The target was a PrcB family protease complex subunit from Bacillales.

Target sequence: MKGKSILAVALTLQVLAAYPVQAAVTSTPQTTTNAILVNGEQSSLAKAPILVQQRTYVTAEDASRILGGTWKQDATNGEMKLAKGTLTFQLVTGKVALNGKWLLDGQGAIVRDKQVYVPLRWMAEQAGHQITWNAEKKAVEIVMAGEESAFTLVDADKLTEQERTFIESVKEQQGIHKQGDLYVIARGSSPNPGYGLQVTKVEQSLEQLFVYVKQTQPDPGKMYPQVISYPYLTAKVKLPPYTTISFLDAETKKPLFPTEGNGSR

Starting nanobody (both chains numbered sequentially): EVQLVESGGGVVQPGGSLRLSCAASGSISSIEITAWYRQAPGKQRELVALITSGGRIKSADSVKGRFTISRVNAKDTVYLQMNSLRPEDTALYYCYMLQKRLEDYHQYWGQGTLVTVSS

Structure prediction before any mutation:
């Protein structure tokens, strides 16, 4: 099935030479044997986690495996690229940025024994994951948001006959139409087939999934017959528990269609 | 690369009939519009008839009641039945198919088949 997911391209450019990065730490953080479970499965860690002021820290390399990202660093900065965005840790100051914006209340990295440790809970939350403590297992449990892509464009010919019949029944009506996990994003009538829809970004934040859609115009270099068309997208959506989905215009950031709340149900 | 191939054109007297056919050289998935267009010498290409994936048909006023578009459910083949032909129906007839892809459409045009209506 051919689908499109809007994920950041993982950049595994290089393993940088380890620079000795020393933080002024006056106490020795304690190691812990607490397990880390991801979607119910125990994670394999290269280094034991440490506890600092009741916060679980893991090496940046272990965090990248746990959260599905990439880590690179130089002597002054570490960068964690995740599906939802890029975290930059200043290793000396403890400052942290998300997508280039410095955070006043961010949780910084700690350098210990020539290893960079990062705050696992805070990072999992920034990535949109659910994290809890399981006292019976003595484990930090992470439920990954979008373990599978939460929003996937699909070709209509890869769908069931019932799903295709639904598409035919709604594709000419502007709005967001849903049947089960199938969504049809219908633009309404257009004067020729050169008009379309493009998903530019899919963003998860807390209990919201935002899908940004651009309403595209005809390619001026192409000839299009004067035939009314009805541009639409079809997608499969698997939302995490208690998560809602919203479709926004990529340029205005407002609801994609003015009557989205009144769309077919 | 898939190509559309028209056939069935020719010379016919006024009042006569022809049946045009169009076949794709390979499989095209998700066709939403299949149509016939025509272009007479010195004129712009114009819609003759179309059929949507949902079965809705639209025809030019000039051919209503005389021309019928149909599509075989085995896909990739479309027909234009032309009855009661008139000299003004003389044109190059093109097959057109519009394929829905994930975020855009892809257009297929045939090379055309000539229909000449003359006594």
């Amino acid at each position: 099935m051919k689908g499109k997911s809007i994920l950041a391209v993982a950049l595994t450019l290089q393993v940088l030479a380890a620079y000795p990065v020393q933080a002024a730490v006056t106490s020795t953080p304690q190691t812990t044997t607490n397990a880390i479970l991801v979607n119910g499965e125990q994670s394999s860690l290269a280094k034991a986690p440490i506890l600092v002021q009741q916060r679980t820290y893991v090496t940046a390399e272990d965090a990248s495996r746990i959260l599905g990202g990439t880590w690179k660093q130089d002597a002054t900065n570490g960068e964690m690229k995740l599906a939802k965005g890029t975290l930059t840790f200043q290793l000396v100051t403890g400052k942290v940025a998300l997508n280039g914006k410095w955070l006043l209340d961010g949780q910084g990295a700690i350098v210990r024994d020539k290893q960079v440790y990062v705050p696992l809970r805070w990072m999992a939350e920034q990535a949109g994951h659910q994290i809890t403590w399981n006292a019976e297992k003595k484990a930090v449990e992470i439920v990954m948001a979008g373990e599978e892509s939460a929003f996937t464009l699909v070709d209509a010919d890869k769908l069931t006959e019932q799903e295709r019949t639904f598409i035919e029944s709604v594709k000419e009506q502007q709005g967001i139409h849903k049947q089960g996990d199938l969504y049809v994003i219908a633009r309404g009538s257009s004067p020729n087939p050169g008009y379309g829809l493009q998903v530019t970004k899919v963003e998860q934040s807390l209990e919201q999934l935002f899908v940004y859609v651009k309403q595209t115009q005809p390619d001026p270099g192409k000839m299009y017959p004067q035939v009314i068309s009805y541009p639409y997208l079809t997608a499969k959506v698997k939302l995490p528990p208690y998560t809602t989905i919203s479709f926004l215009d990529a340029e205005t950031k407002k609801p994609l269609f003015p009557t989205e709340g009144n769309g077919s149900r | 690369e898939v190509q559309l191939v028209e056939s069935g054109g020719g010379v016919v007297q006024p009042g006569g009939s022809l049946r045009l056919s169009c076949a794709a050289s390979g499989s095209i998935s998700s066709i939403e519009i299949t149509a016939w267009y025509r272009q007479a010498p010195g004129k712009q290409r114009e819609l003759v008839a179309l059929i949507t994936s949902g079965g809705r048909i639209k025809s030019a006023d000039s051919v209503k009641g005389r021309f019928t578009i149909s599509r075989v459910n085995a896909k990739d083949t479309v027909y234009l039945q032309m009855n009661s032909l008139r000299p003004e129906d003389t044109a190059l007839y093109y097959c057109y198919m519009l394929q829905k892809r994930l975020e855009d459409y892809h257009q297929y045009w045939g090379q055309g088949t000539l229909v000449t209506v003359s006594s």

All structures, and every gain, loss or unchanged result, were computational estimates rather than measurements.

In trial 1, adding I31D/L102Y/Y105H to the starting binder was predicted to make binding tighter. In CDR1, Asp31 formed a hydrogen bond to target Tyr232, where Ile31 had made no lasting contact. In CDR3, Tyr102 lay against target Leu153, Val154 and Asp155, as the leucine had. Tyr105 had only grazed the target, whereas His105 hydrogen-bonded to the backbone of target Pro193 and rested on Gly194. The pose shifted: binder Ser30 gained hydrogen bonds to target Asp157 and binder Ile33 reached Pro193, while binder Glu32, Tyr37 and Lys100 each lost a contact. No single swap could be credited, and the triple variant became the reference.

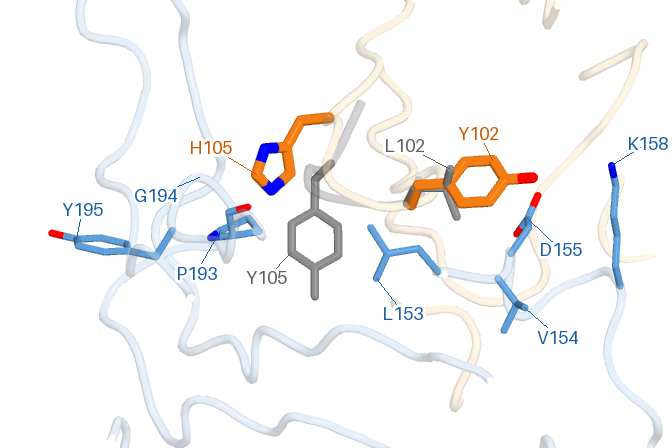
L102Y and Y105H near target Leu153 to Asp155 and Pro193 to Tyr195, with old side chains gray, new ones orange and target residues blue. In every panel, a dashed line is a polar contact in that particular model; only those that persist from model to model count as bonds in the text.

For the Y96D variant in trial 2, predicted binding deteriorated sharply. Tyr96 in CDR3 had rested against target Pro225, a favorable pairing of aromatic ring and proline. Aspartate put a short, charged group in its place, and no reliable binding pose emerged.

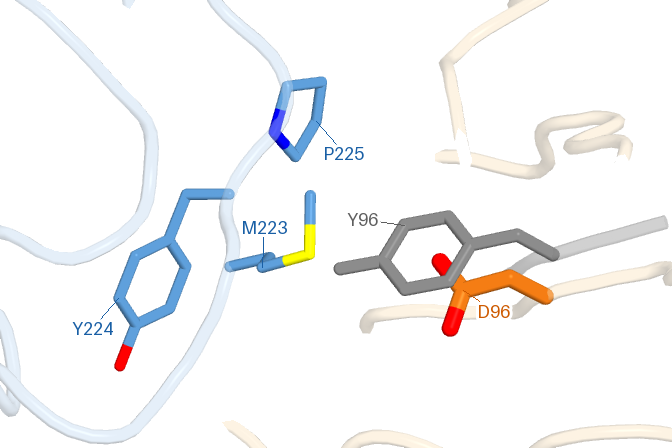
Y96D beside target Met223, Tyr224 and Pro225.

Introducing D31T/L98P/Q107W in trial 3 greatly lowered computed binding. In the reference, Asp31 had bonded to target Tyr232, Leu98 had covered target Pro193, and Gln107 had touched target Lys222 while bonding to the Met223 backbone. The variant could not be placed with confidence, so the damage could not be divided among the swaps.

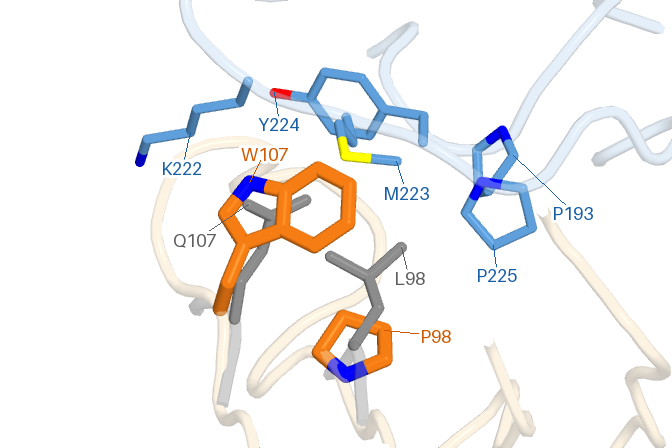
Q107W and L98P laid onto the earlier pose, with target Pro193 and Lys222 to Pro225.

In trial 4, adding Y96A was expected to make binding much weaker. The binder again had no dependable pose. Because alanine is uncharged, losing the ring against target Pro225 seemed a better explanation for both results at this position than the charge of aspartate alone.

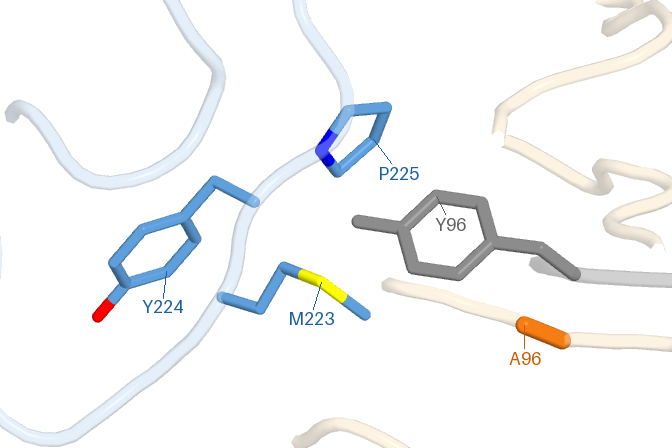
Y96A next to target Met223, Tyr224 and Pro225.

For the L98I variant in trial 5, modelled binding improved. Ile98 in CDR3 kept the leucine's contact with target Pro193 and also reached target Tyr224. Isoleucine branches closer to the backbone, which may have fitted the space between these two target loops better. Elsewhere, binder Asp31 gained a salt bridge to target Lys171. This variant became the reference.

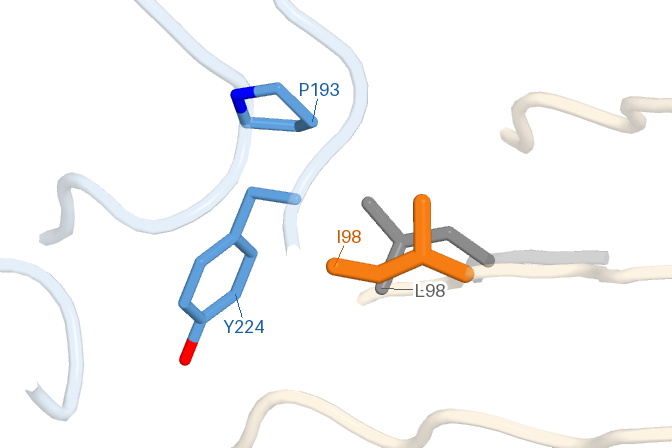
L98I with target Pro193 and Tyr224.

Introducing R56V in trial 6 left predicted binding about the same. Arg56 in CDR2 had hydrogen-bonded to the backbone of target Ile228, while valine found no consistent partner. That bond apparently contributed little on balance. The reference kept Arg56.

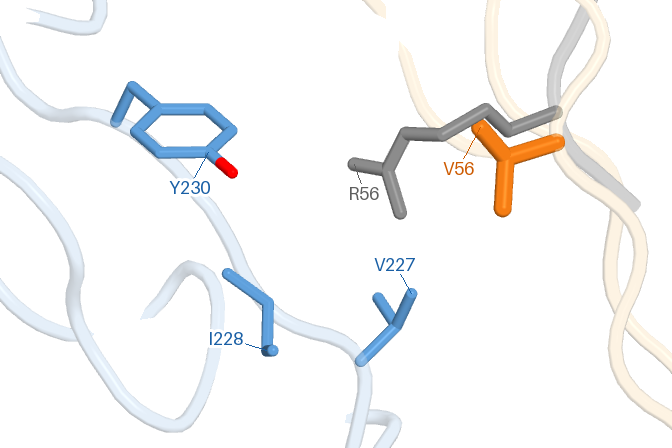
R56V near target Val227, Ile228 and Tyr230.

In trial 7, adding Y96G made computed binding far weaker. Glycine left no side chain to meet target Pro225 and may also have loosened the base of CDR3. As with aspartate and alanine, the binder's placement became uncertain.

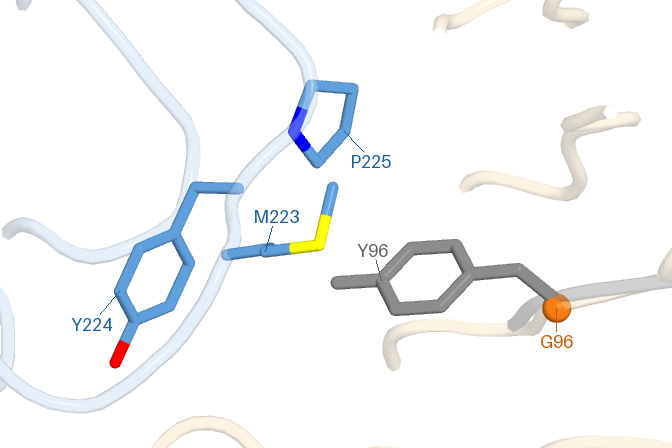
Y96G laid onto the earlier pose, beside target Met223, Tyr224 and Pro225.

For the L50Y/R101M variant in trial 8, binding was predicted to deteriorate severely. Leu50 in CDR2 had contacted target Val227, and Arg101 in CDR3 had formed salt bridges with target Asp155 and Asp157. The variant took a different pose, with Tyr50 against target Leu206 and Glu207 and hydrogen-bonded to the latter, while Met101 had no stable contact. Losing the positive charge beside two aspartates was a plausible cause, but neither swap was tested alone.

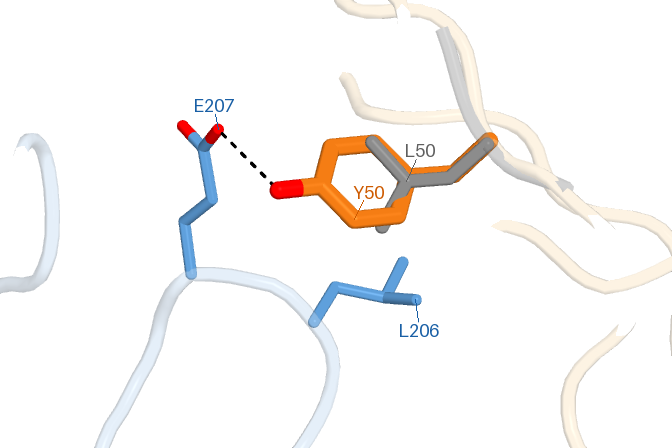
L50Y with target Leu206 and Glu207, the old binder laid onto the new pose.

Introducing D31I/I33E/K100Q in trial 9 lowered modelled binding by a wide margin. Binder Asp31 had engaged target Lys171 and Tyr232, Ile33 had leaned on target Pro193, and Lys100 had lain along Tyr232 and bonded to its backbone. No trustworthy pose remained. Removing the salt bridge or bringing a charge up to the nonpolar proline could each have hurt, though the effects were not separable.

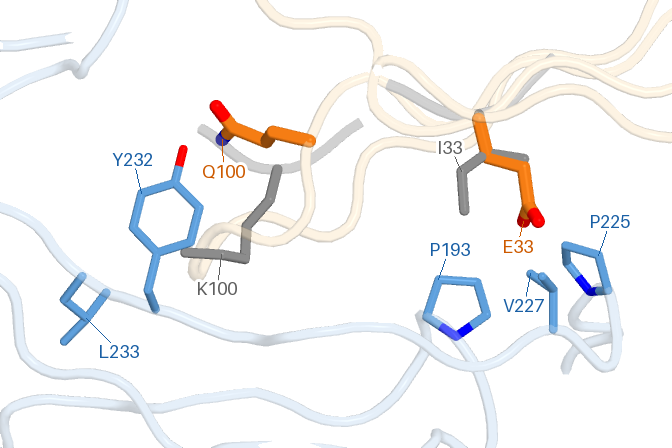
I33E and K100Q laid onto the earlier pose, with target Pro193, Pro225, Val227, Tyr232 and Leu233.

In trial 10, adding H105F was expected to weaken binding greatly. In the reference, His105 hydrogen-bonded to the backbone of target Pro193 and Tyr195. Phenylalanine sat against target Tyr195 and Gly196, but its ring has no nitrogen to make such bonds. This stretch of backbone seemed to need a well-placed polar partner more than nonpolar contact.

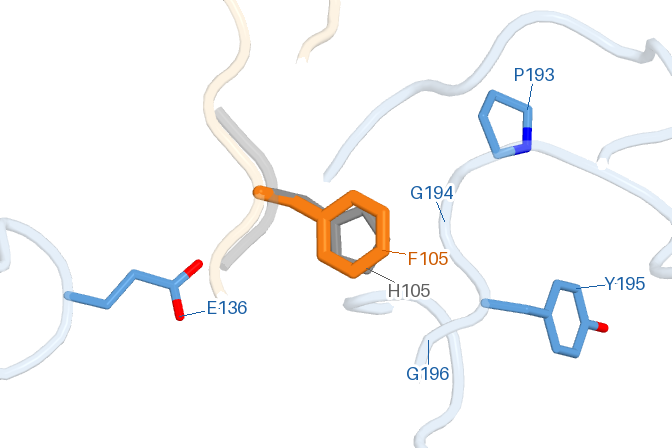
H105F near target Pro193 to Gly196, the old binder laid onto the new pose.

For the D31T variant in trial 11, computed binding fell steeply. Threonine kept neither the salt bridge to target Lys171 nor the hydrogen bond to target Tyr232. The pose shifted, and binder Ser29 and the Ser30 backbone lost their bonds to target Asp157. Binder Glu32 took over the pairing with Lys171, evidently without making up the loss. This isolated swap suggested that Asp31 helped hold CDR1 in position, and that its removal could have contributed in trials 3 and 9.

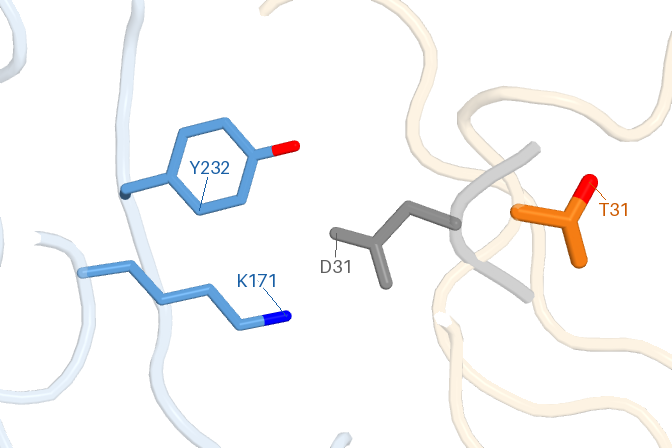
D31T with target Lys171 and Tyr232.

Introducing L50W/G54D into CDR2 in trial 12 raised predicted binding. Trp50 lay on target Val227, as leucine had, and position 54 made no persistent contact before or after. Binder Ile33 now also reached Val227, framework Leu47 met target Pro225, and binder Tyr96 gained a hydrogen bond to the target Met223 backbone, although binder Lys58 lost one to the target Gln226 backbone. The larger ring may have seated this mostly nonpolar loop more snugly, but a contribution from Asp54 could not be excluded. Both swaps entered the reference.

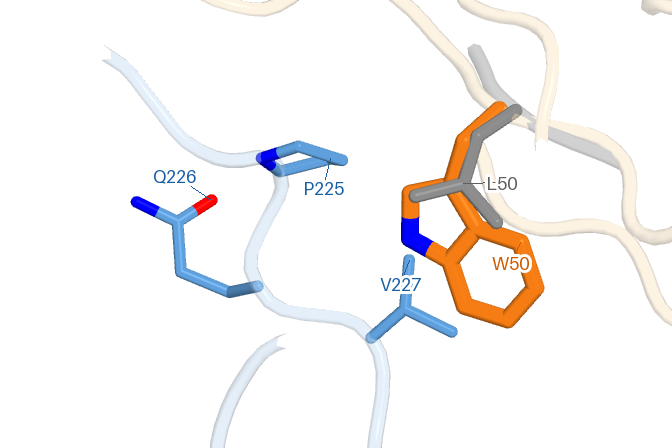
L50W beside target Pro225, Gln226 and Val227.

In trial 13, adding S29L/R56I made modelled binding much weaker. Binder Ser29 had hydrogen-bonded to target Asp157, and Arg56 to the target Ile228 backbone. Neither nonpolar replacement could make those side-chain bonds, and no convincing pose was found. The tolerance of R56V pointed tentatively to position 29, though that had been a different swap in an earlier reference.

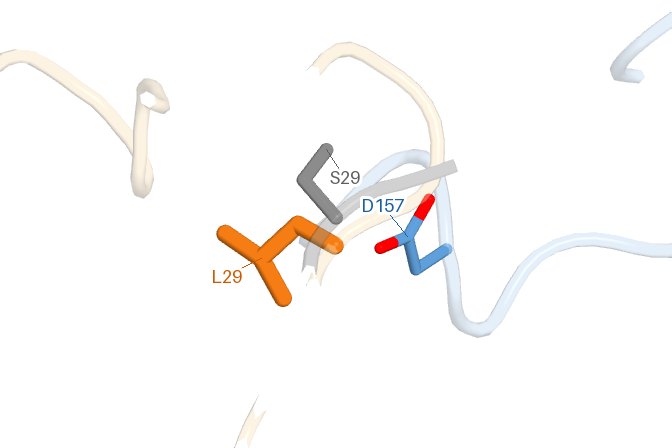
S29L with target Asp157.

For the Y96P variant in trial 14, binding was predicted to deteriorate heavily. Binder Tyr96 had both covered target Pro225 and bonded to the Met223 backbone. Proline has neither the aromatic ring nor the hydroxyl, and may have distorted the strand entering CDR3. Like the other replacements here, it gave no reliable pose.

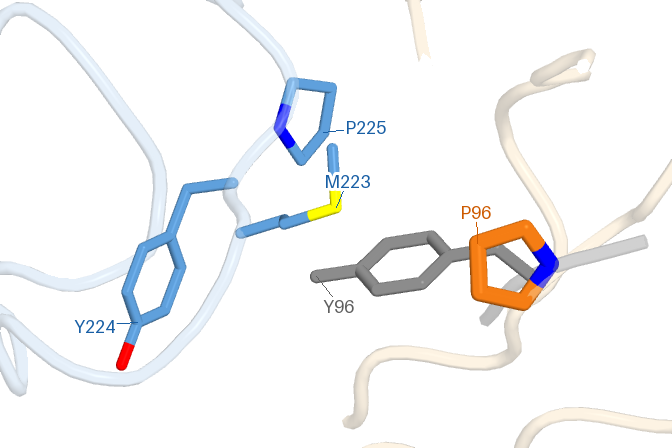
Y96P laid onto the earlier pose, near target Met223, Tyr224 and Pro225.

Introducing S29K in trial 15 lowered computed binding. Lys29 formed a salt bridge with target Asp155 and still touched target Asp157, but the serine's hydrogen bond was gone, and binder Arg101 lost its salt bridge to Asp157. The new charge pair apparently cost more than it returned, so the reference kept Ser29.

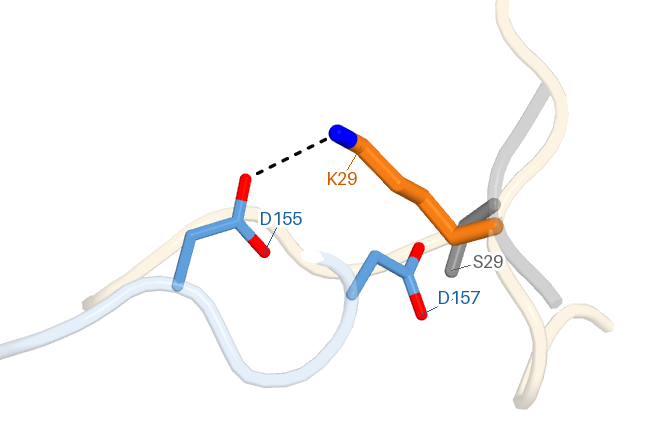
S29K with target Asp155 and Asp157.

The best design overall was the trial 12 variant, carrying I31D/L50W/G54D/L98I/L102Y/Y105H. It was predicted to bind far better than the starting nanobody, with a confidently modelled interface.

Final sequence: EVQLVESGGGVVQPGGSLRLSCAASGSISSDEITAWYRQAPGKQRELVAWITSDGRIKSADSVKGRFTISRVNAKDTVYLQMNSLRPEDTALYYCYMIQKRYEDHHQYWGQGTLVTVSS

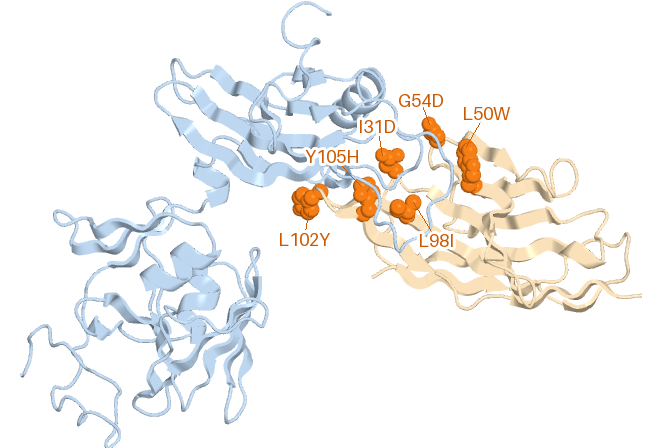
The whole final complex, with the target pale blue, the binder pale orange and side chains that differ from the start as orange spheres.

Overall, the predictions favored aromatic and nonpolar binder side chains around the target loop from Met223 to Val227 and nearby Pro193: Tyr96 on Pro225, Ile98 between Pro193 and Tyr224, and Ile33 and Trp50 on Val227, the tryptophan tested only alongside Asp54. They also favored compact polar binder residues, with Asp31 at target Tyr232, His105 at the target Pro193 backbone, and Ser29 and Ser30 joining Arg101 at target Asp157. In the final model, Asp31 lacked its earlier salt bridge and lay near the like charge of target Glu168, so the hydrogen bond was its more consistent contact. Binder Tyr102 and Glu103 covered the patch around target Leu153, though their individual worth was untested, and binder position 56 tolerated valine. The predictions argued against removing the ring at binder position 96, or placing threonine at 31, phenylalanine at 105 or lysine at 29, even where new contacts appeared.